The target was the bacterial 16S rRNA (guanine(966)-N(2))-methyltransferase RsmD.

Target sequence: MRIIAGQYKGRRLKTLDGLQVRPTSDRLRETVFNILAPRIVEARVLDLCAGSGAMGIEALSRGAAFVTFIEQNRRAHQTISDNLKHCGIIDSVRVINRDALTALKYLGEHGAQFDLMYFDPPYDAEVYSPVLWLIAKSRLLAADGWLLVEHRRSSPLPESYGALSRFRELPQGETQLSFYRCNTEEGN

Starting minibinder sequence: RVLTAEEAFDLFDAALDELLEDEDEDNLEIISAFERDRPDGSGRFIITYFPNGDDDDERRLVFFYR

Backbone model:
């Protein structure tokens, strides 16, 4: 797995032993960041269920201001740390070794906000609704921020969670990426 | 009686807050799930947790909705 573009382009990242890595993850990551290109510079990014940290490190490489990584699994958490060290990344990051819901509640209590959130939980985790409802009822997502959710195409997600509404879908093989944002007076 | 998804989430969220306040974070393990087996849009929120990290003391709170 390699960083595709930006400051850390071409750096190899460690992957997780014993976890499934989808064959198209590099392609999806490239497509995602091509879509995010107008929004990534100086963005506050959350990599939720970060795995190896590839999404968050790519964001930093492309000019994100700060990345928070949330990963419950200890081996994955260590892999994120190793990858950051390998890239020479010593600041503009925070790594939280907790489950998504607990970490999000902590971040919310401390007034954190994000311009971009990426949520890719492991297969069969079934945490989509609790996490999306929590985000919808919090102030974690900036008013003009985007939440990207990676899920199986055979397991569609609702169009909305309160004020949080899907505005874009990107199918890729058996995977789908759903894009959510908060409804505001923006269209008024 | 029958909760909407949002009402069930509000109860789930309050219960989660209470658990996080009452338990030492180092000793609490939380597993949350959403069930979508029903075509009518009904489901449930579940908190599965282990007080004091005791694998033999699994507890669950369940919040059903339409």
């Amino acid at each position: 797995m390699r960083i595709i573009a930006g400051q850390y382009k071409g750096r190899r990242l460690k992957t997780l032993d014993g976890l499934q890595v989808r064959p198209t993850s590099d392609r999806l990551r490239e497509t995602v960041f091509n879509i995010l290109a107008p929004r990534i510079v100086e963005a506050r990014v959350l990599d939720l269920c970060a795995g190896s940290g590839a999404m968050g490190i790519e964001a930093l490489s492309r000019g994100a201001a700060f990345v928070t990584f949330i990963e419950q699994n200890r081996r994955a958490h260590q892999t994120i740390s190793d990858n950051l060290k390998h890239c020479g990344i010593i600041d503009s990051v925070r790594v939280i070794n907790r489950d998504a819901l607990t970490a999000l509640k902590y971040l919310g209590e401390h007034g954190a906000q994000f311009d971009l959130m990426y949520f890719d939980p492991p297969y069969d985790a079934e945490v989509y609704s609790p996490v999306l409802w929590l985000i919808a009822k919090s102030r974690l997502l900036a008013a003009d921020g985007w939440l990207l959710v990676e899920h199986r195409r055979s397991s569609p997600l609702p169009e909305s969670y309160g004020a949080l509404s899907r505005f874009r879908e990107l199918p890729q093989g058996e995977t789908q990426l759903s894009f959510y944002r908060c409804n505001t007076e923006e269209g008024n | 009686r029958v909760l909407t998804a949002e009402e069930a989430f509000d109860l789930f969220d309050a219960a989660l807050d209470e658990l996080l306040e009452d338990e030492d974070e180092d000793n609490l393990e939380i597993i949350s799930a959403f069930e979508r087996d029903r075509p009518d849009g009904s489901g449930r929120f579940i908190i599965t947790y282990f007080p004091n990290g005791d694998d033999d003391d699994e507890r669950r709170l369940v919040f059903f909705y339409r």

All structures and binding changes described here were predicted by computer, not measured.

## Mutant 1: Asp13Glu, Ser32Ala, Arg36Glu

In the binder's first helix, Asp13 formed a salt bridge with the target's Lys105. On its first strand, Ser32 grazed target residues including Leu101 and Glu126, and Arg36 brushed Tyr128 and Ser155 to Leu157. Changing all three brought a large predicted loss against the starting design. The mutant could not be placed reliably on the target, and no single change could be blamed.

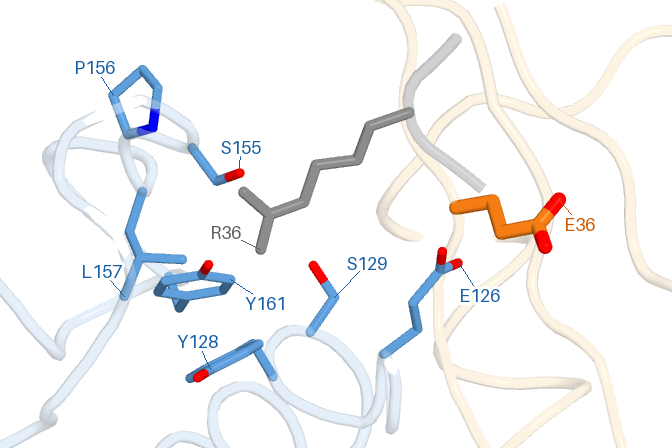
Arg36Glu overlaid on the earlier pose, with the old side chain gray, the new one orange and target residues, including Glu126, Tyr128 and Leu157, blue. Here and below, any dashes link polar atoms that lie close in one sampled model; the text follows the consensus of the predictions, so the two can differ.

## Mutant 2: Asp17Tyr, Ala33Thr, Phe34His

The binder's Asp17 also paired with target Lys105. On the strand, Ala33 lightly touched target Glu126 and Pro130, while Phe34 made a backbone hydrogen bond with Glu126 and rested against Ser129. The modelled interaction got much weaker, and the binding mode became uncertain. Removing a charge that complemented Lys105 may have contributed.

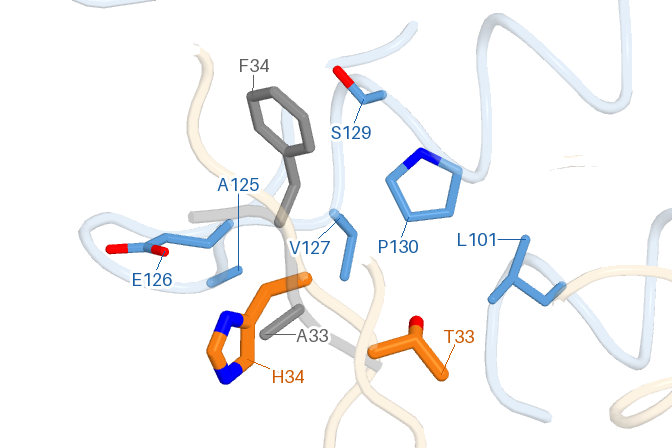
Phe34His and Ala33Thr overlaid on the earlier pose, near target Glu126, Ser129 and Pro130.

## Mutant 3: Ala5Phe, Glu25Arg, Arg36His

Binder Ala5 lay against the target's Trp133, Glu25 formed a salt bridge with target Arg98, and Arg36 made only glancing contacts. This mutant was expected to be a far weaker binder. No dependable complex emerged, although charge repulsion from Arg98 or crowding at Trp133 could have played a part.

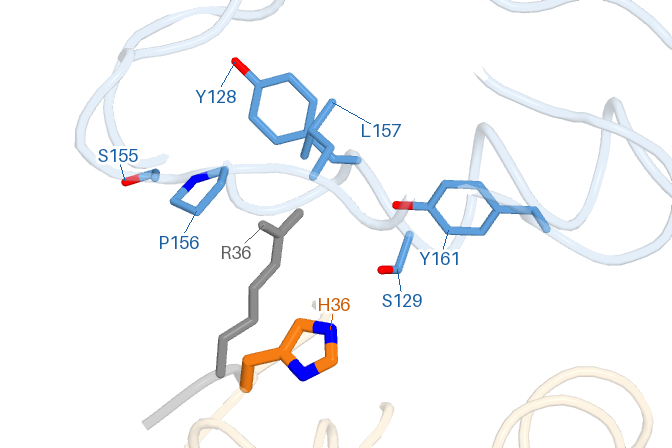
Arg36His overlaid on the earlier pose, near target Tyr128, Ser155 and Leu157.

## Mutant 4: Asp13Phe, Leu16Val, Ser32Glu

Asp13 and Leu16 of the binder both met target Lys105, through charge and nonpolar contact respectively, while Ser32 sat at the fringe. Together the changes were expected to reduce affinity sharply. The pose was unreliable, but an uncharged ring and a shorter valine might both have suited Lys105 less well.

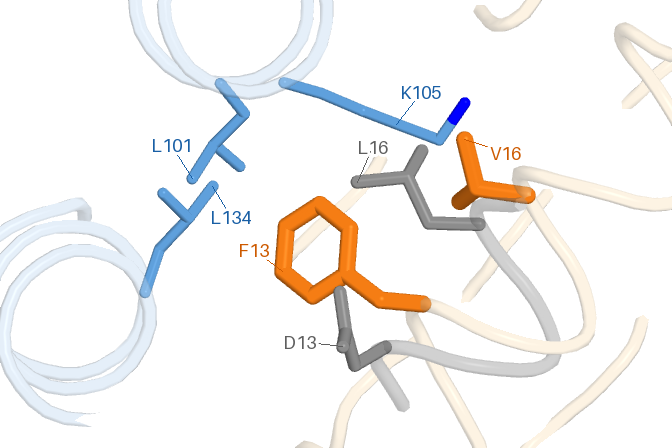
Asp13Phe and Leu16Val with target Leu101, Lys105 and Leu134.

## Mutant 5: Ala5Glu

Near the start of the binder's helix, Ala5 offered only a methyl group to the target's Trp133. Glutamate gave a predicted gain, and this mutant became the best design so far. Glu5 still leaned on Trp133 and now also hydrogen-bonded to it. The longer side chain probably helped by lying along the ring while bringing a carboxylate within reach of the indole NH.

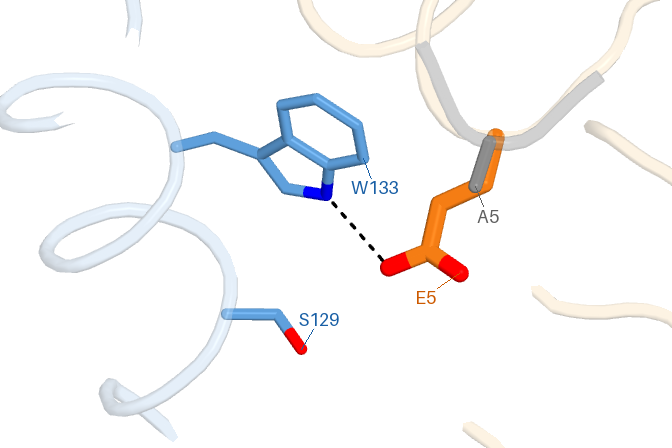
Ala5Glu with target Ser129 and Trp133.

## Mutant 6: Asp24Ala, Ser32Lys, Glu35Ala

With Glu5 carried forward, the binder's helical Asp24 and strand residue Glu35 had no lasting contact with the target, and Ser32 just reached target Leu101. The modelled interaction got much stronger, so all three changes joined Glu5 in the best design so far.

Neither Ala24 nor Lys32 touched the target consistently. Ala35, however, made a backbone hydrogen bond with target Glu126 and nestled against Pro130. Binder Arg36 gained a salt bridge with Glu126, while Phe34 lost contact with Ser129 and Pro130. The strand seemed to have shifted, perhaps because a small, neutral residue could approach the acidic loop more easily than glutamate. No change was tested alone, so the credit belonged to the set.

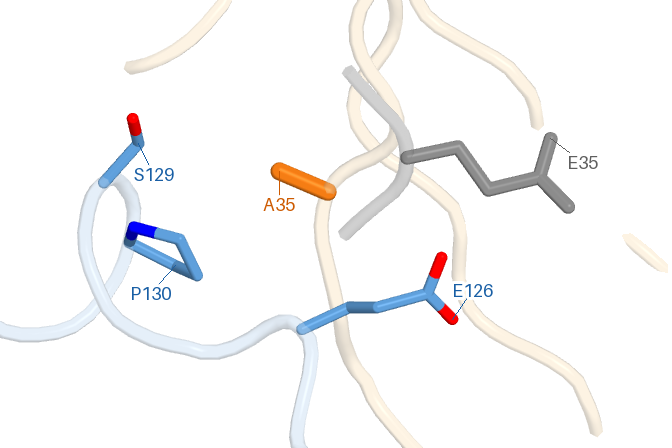
Glu35Ala with target Glu126, Ser129 and Pro130, the old binder overlaid on the new pose.

## Mutant 7: Glu25Arg

In the best design so far, the binder's Glu25 no longer had a steady partner on the target. Reversing its charge led to a large predicted loss and left the binder's position in doubt. The contacts did not explain this result.

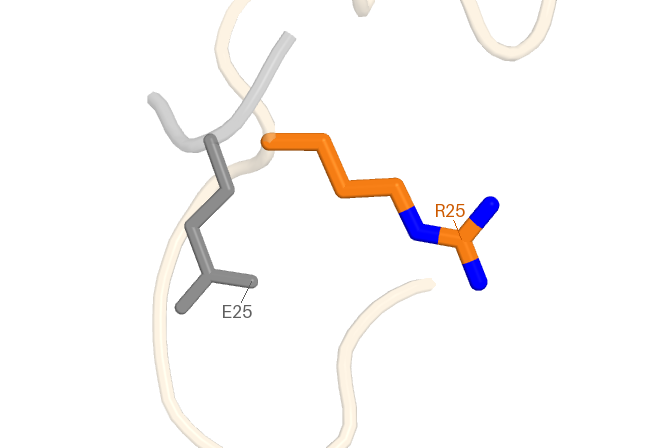
Glu25Arg overlaid on the earlier pose, with no target residue close enough to draw.

## Mutant 8: Asp13Glu, Phe34Tyr, Arg36Phe

Binder Asp13 paired with target Lys105. Phe34 and Arg36 both lay against target Glu126, with Arg36 adding a salt bridge. The mutant was expected to bind far more weakly than the best design so far. Glu13 kept the Lys105 bridge, but Tyr34 only skimmed target Leu101 and Phe36 hardly reached Glu126. The strand's loosened hold on that loop, including the lost charge pair, was a likely cause.

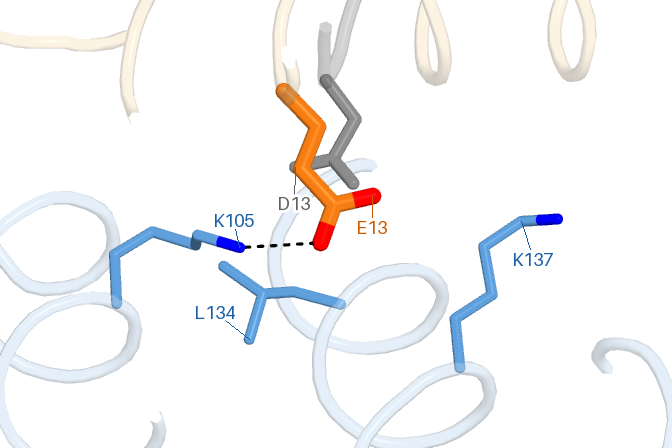
Asp13Glu with target Lys105, Leu134 and Lys137.

## Mutant 9: Asp17Trp

The binder's Asp17 supplied a negative charge to target Lys105. With tryptophan there, the modelled interaction got much weaker, and no trustworthy pose was found. Like the earlier tyrosine, tryptophan is bulky and cannot form a salt bridge, and this lone change suggested that the position favored a small acidic residue.

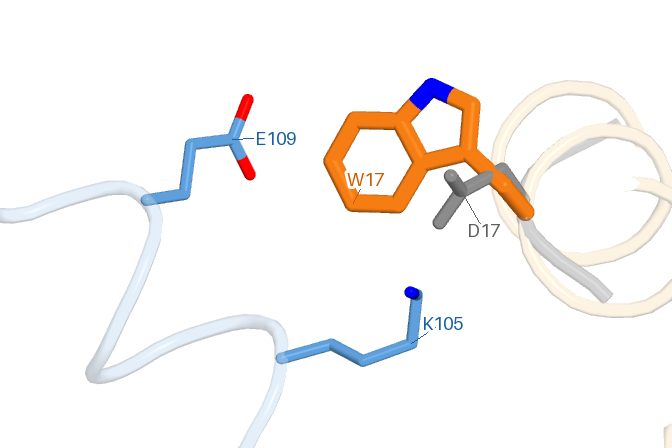
Asp17Trp with target Lys105 and Glu109.

## Mutant 10: Asp22Leu

Asp22, late in the binder's helix, made no regular contact with the target. Leucine left predicted affinity essentially unchanged and was not kept. It also stayed clear of the target, so its hydrophobic surface presumably had nothing there to cover.

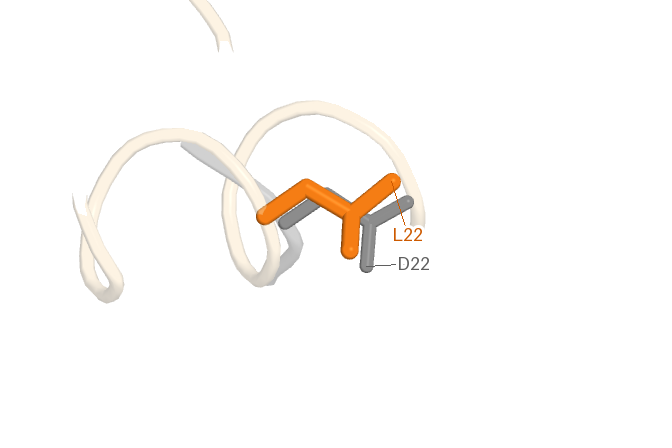
Asp22Leu, with no target residue near enough to show.

## Mutant 11: Phe9Trp, Leu20Ala, Phe45Trp

Binder Phe9 sat among the target's Pro130, Trp133, Leu134 and Lys137, and Leu20 touched Thr102 and Lys105. From the binder's second strand, Phe45 covered target Ser129, Pro130 and Trp133. The predicted loss was large, and the complex could not be modelled with confidence. Larger rings may have overfilled the shared patch, or alanine may have left a gap at position 20.

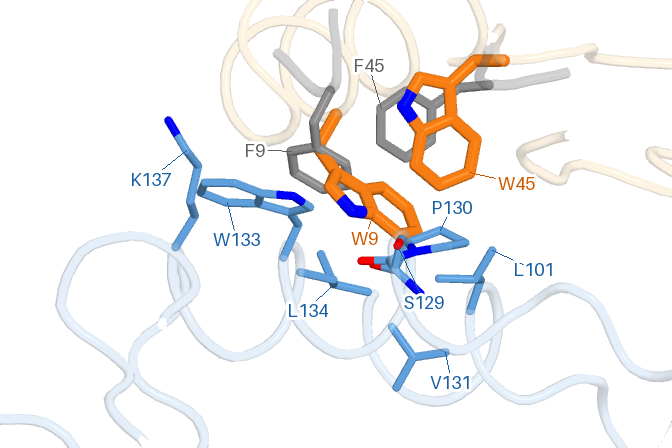
Phe9Trp and Phe45Trp overlaid on the earlier pose, near target Pro130, Trp133 and Leu134.

## Mutant 12: Asp13Glu, Phe34Trp, Ala35Val

In the binder, Asp13 bridged to target Lys105, Phe34 rested on Glu126, and Ala35 touched Pro130 while bonding to the Glu126 backbone. These changes were expected to reduce affinity.

Glu13 preserved its bridge. Trp34 took over the backbone bond and contacted Glu126, Ser129 and Pro130, leaving Val35 only faintly in touch with Glu126. Binder Arg36 lost its salt bridge, and Leu16 lost contact with Lys105. The added bulk may have pushed the strand back toward its starting arrangement.

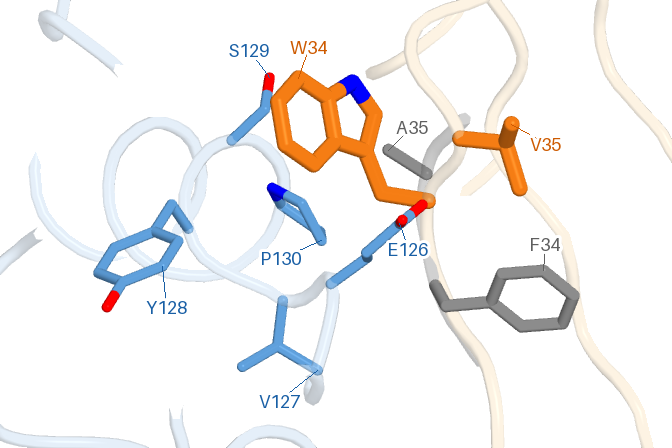
Phe34Trp and Ala35Val with target Glu126, Ser129 and Pro130.

## Mutant 13: Asp13Lys

This change reversed the charge of binder Asp13, a salt-bridge partner of target Lys105. The result was expected to be a much weaker binder. Lys13 lay against target Leu134 instead, and binder Leu16 also lost touch with Lys105. Replacing an attraction with neighboring positive charges probably unsettled this part of the interface.

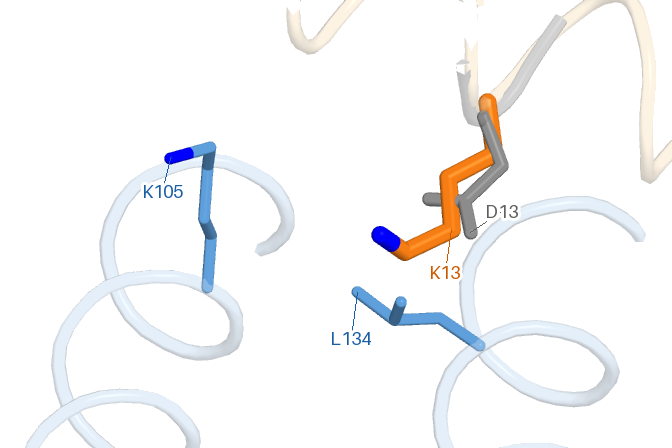
Asp13Lys with target Lys105 and Leu134.

## Mutant 14: Leu16Tyr, Asp17Tyr, Arg36Tyr

The binder's Leu16 touched target Leu101 and Lys105, while Asp17 and Arg36 formed salt bridges with Lys105 and Glu126 respectively. Tyrosine at all three sites made the modelled interaction far weaker. No convincing pose remained, plausibly because neutral rings could not replace the charge pairs on the helix and strand.

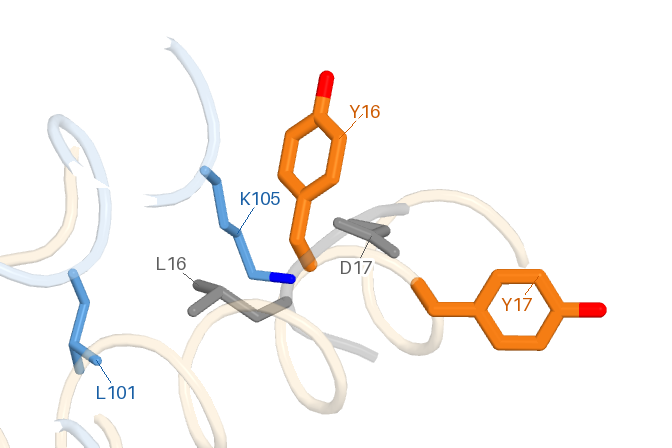
Asp17Tyr and Leu16Tyr overlaid on the earlier pose, beside target Leu101 and Lys105.

## Mutant 15: Asp13Leu, Ala35Ser, Asp55Glu

Binder Asp13 paired with target Lys105, Ala35 met Pro130 and the Glu126 backbone, and Asp55, in a binder loop, had no stable target contact. The combination produced a predicted loss. Ser35 retained alanine's contacts and added a hydrogen bond to the Glu126 backbone, while Glu55 stayed out of the interface. Leu13 touched Lys105 and Leu134, but these nonpolar contacts probably did not make up for the missing salt bridge.

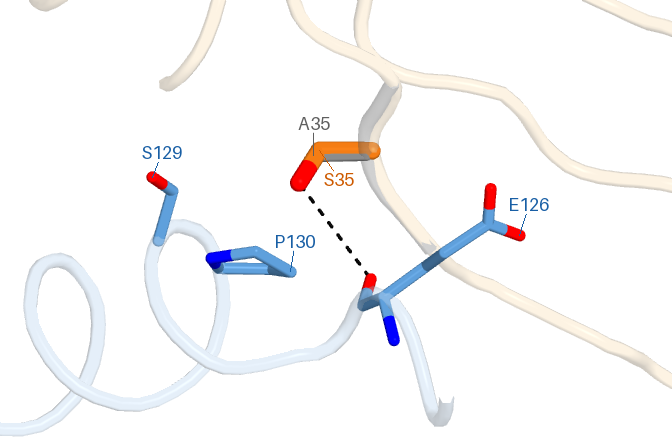
Ala35Ser with target Glu126, Ser129 and Pro130.

## Mutant 16: Glu5Asp, Phe12Glu, Ala33Val

The binder's Glu5 lay along target Trp133 and hydrogen-bonded to it and to Ser129. Phe12 covered target Leu101 and Pro130, and Ala33 brushed Leu101 and Val127. Affinity was expected to fall steeply, and the binder's placement was unclear. Putting a charge on the nonpolar patch under Phe12 was one plausible cause, and the shorter reach of Asp5 was another.

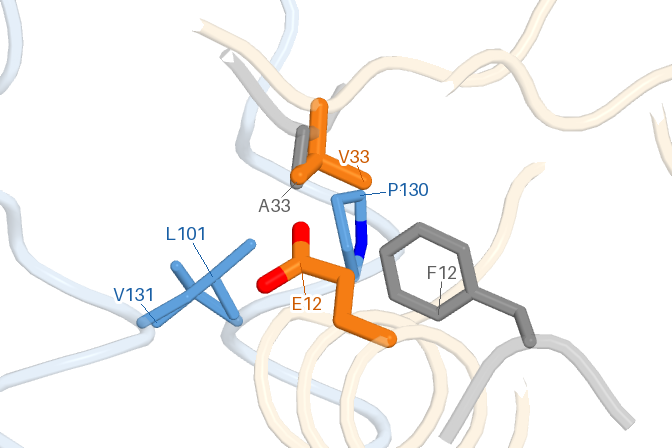
Phe12Glu and Ala33Val overlaid on the earlier pose, near target Leu101, Pro130 and Val131.

## Mutant 17: Phe9Gln

Binder Phe9 occupied the surface formed by target Pro130, Trp133, Leu134 and Lys137. Glutamine caused a large predicted loss, with no well-defined binding mode. A flexible, polar side chain probably could not fill this largely hydrophobic site as the phenyl ring had.

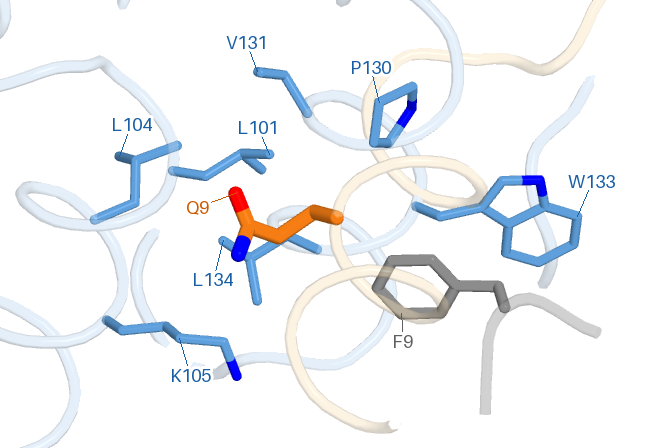
Phe9Gln overlaid on the earlier pose, among target Pro130, Trp133 and Leu134.

## What the predictions favored

The best design overall was mutant 6, carrying Ala5Glu, Asp24Ala, Ser32Lys and Glu35Ala. It had a confidently modelled interface and was expected to be a much stronger binder than the starting design.

Final sequence: RVLTEEEAFDLFDAALDELLEDEAEDNLEIIKAFARDRPDGSGRFIITYFPNGDDDDERRLVFFYR

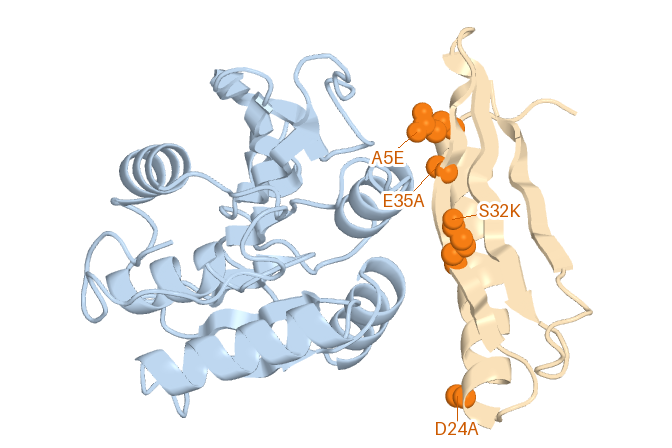
The final complex, with the target pale blue, the binder pale orange and side chains that differ from the start as orange spheres.

The predictions favored a nonpolar center flanked by complementary charges. Binder Phe9, Phe12 and Phe45 covered the target's Leu101, Pro130, Trp133 and Leu134, with Leu16 and Leu20 extending the contact toward Thr102 and Lys105. Acidic binder residues met the target's lysines: Asp13 and Asp17 at Lys105, and Glu6 and Asp10 at Lys137. Glutamate at position 5 added hydrogen bonds to target Ser129 and Trp133. On the binder's strand, the preferred arrangement had Phe34 against target Glu126, a small residue at 35 bonding to its backbone, and Arg36 pairing with its charge.

The predictions argued most directly against polar glutamine at position 9, a positive charge at 13, a bulky ring at 17 and, for unclear reasons, arginine at 25. Evidence from combined changes also discouraged a charge at 12, extra bulk at 34 and 35, and replacing Arg36.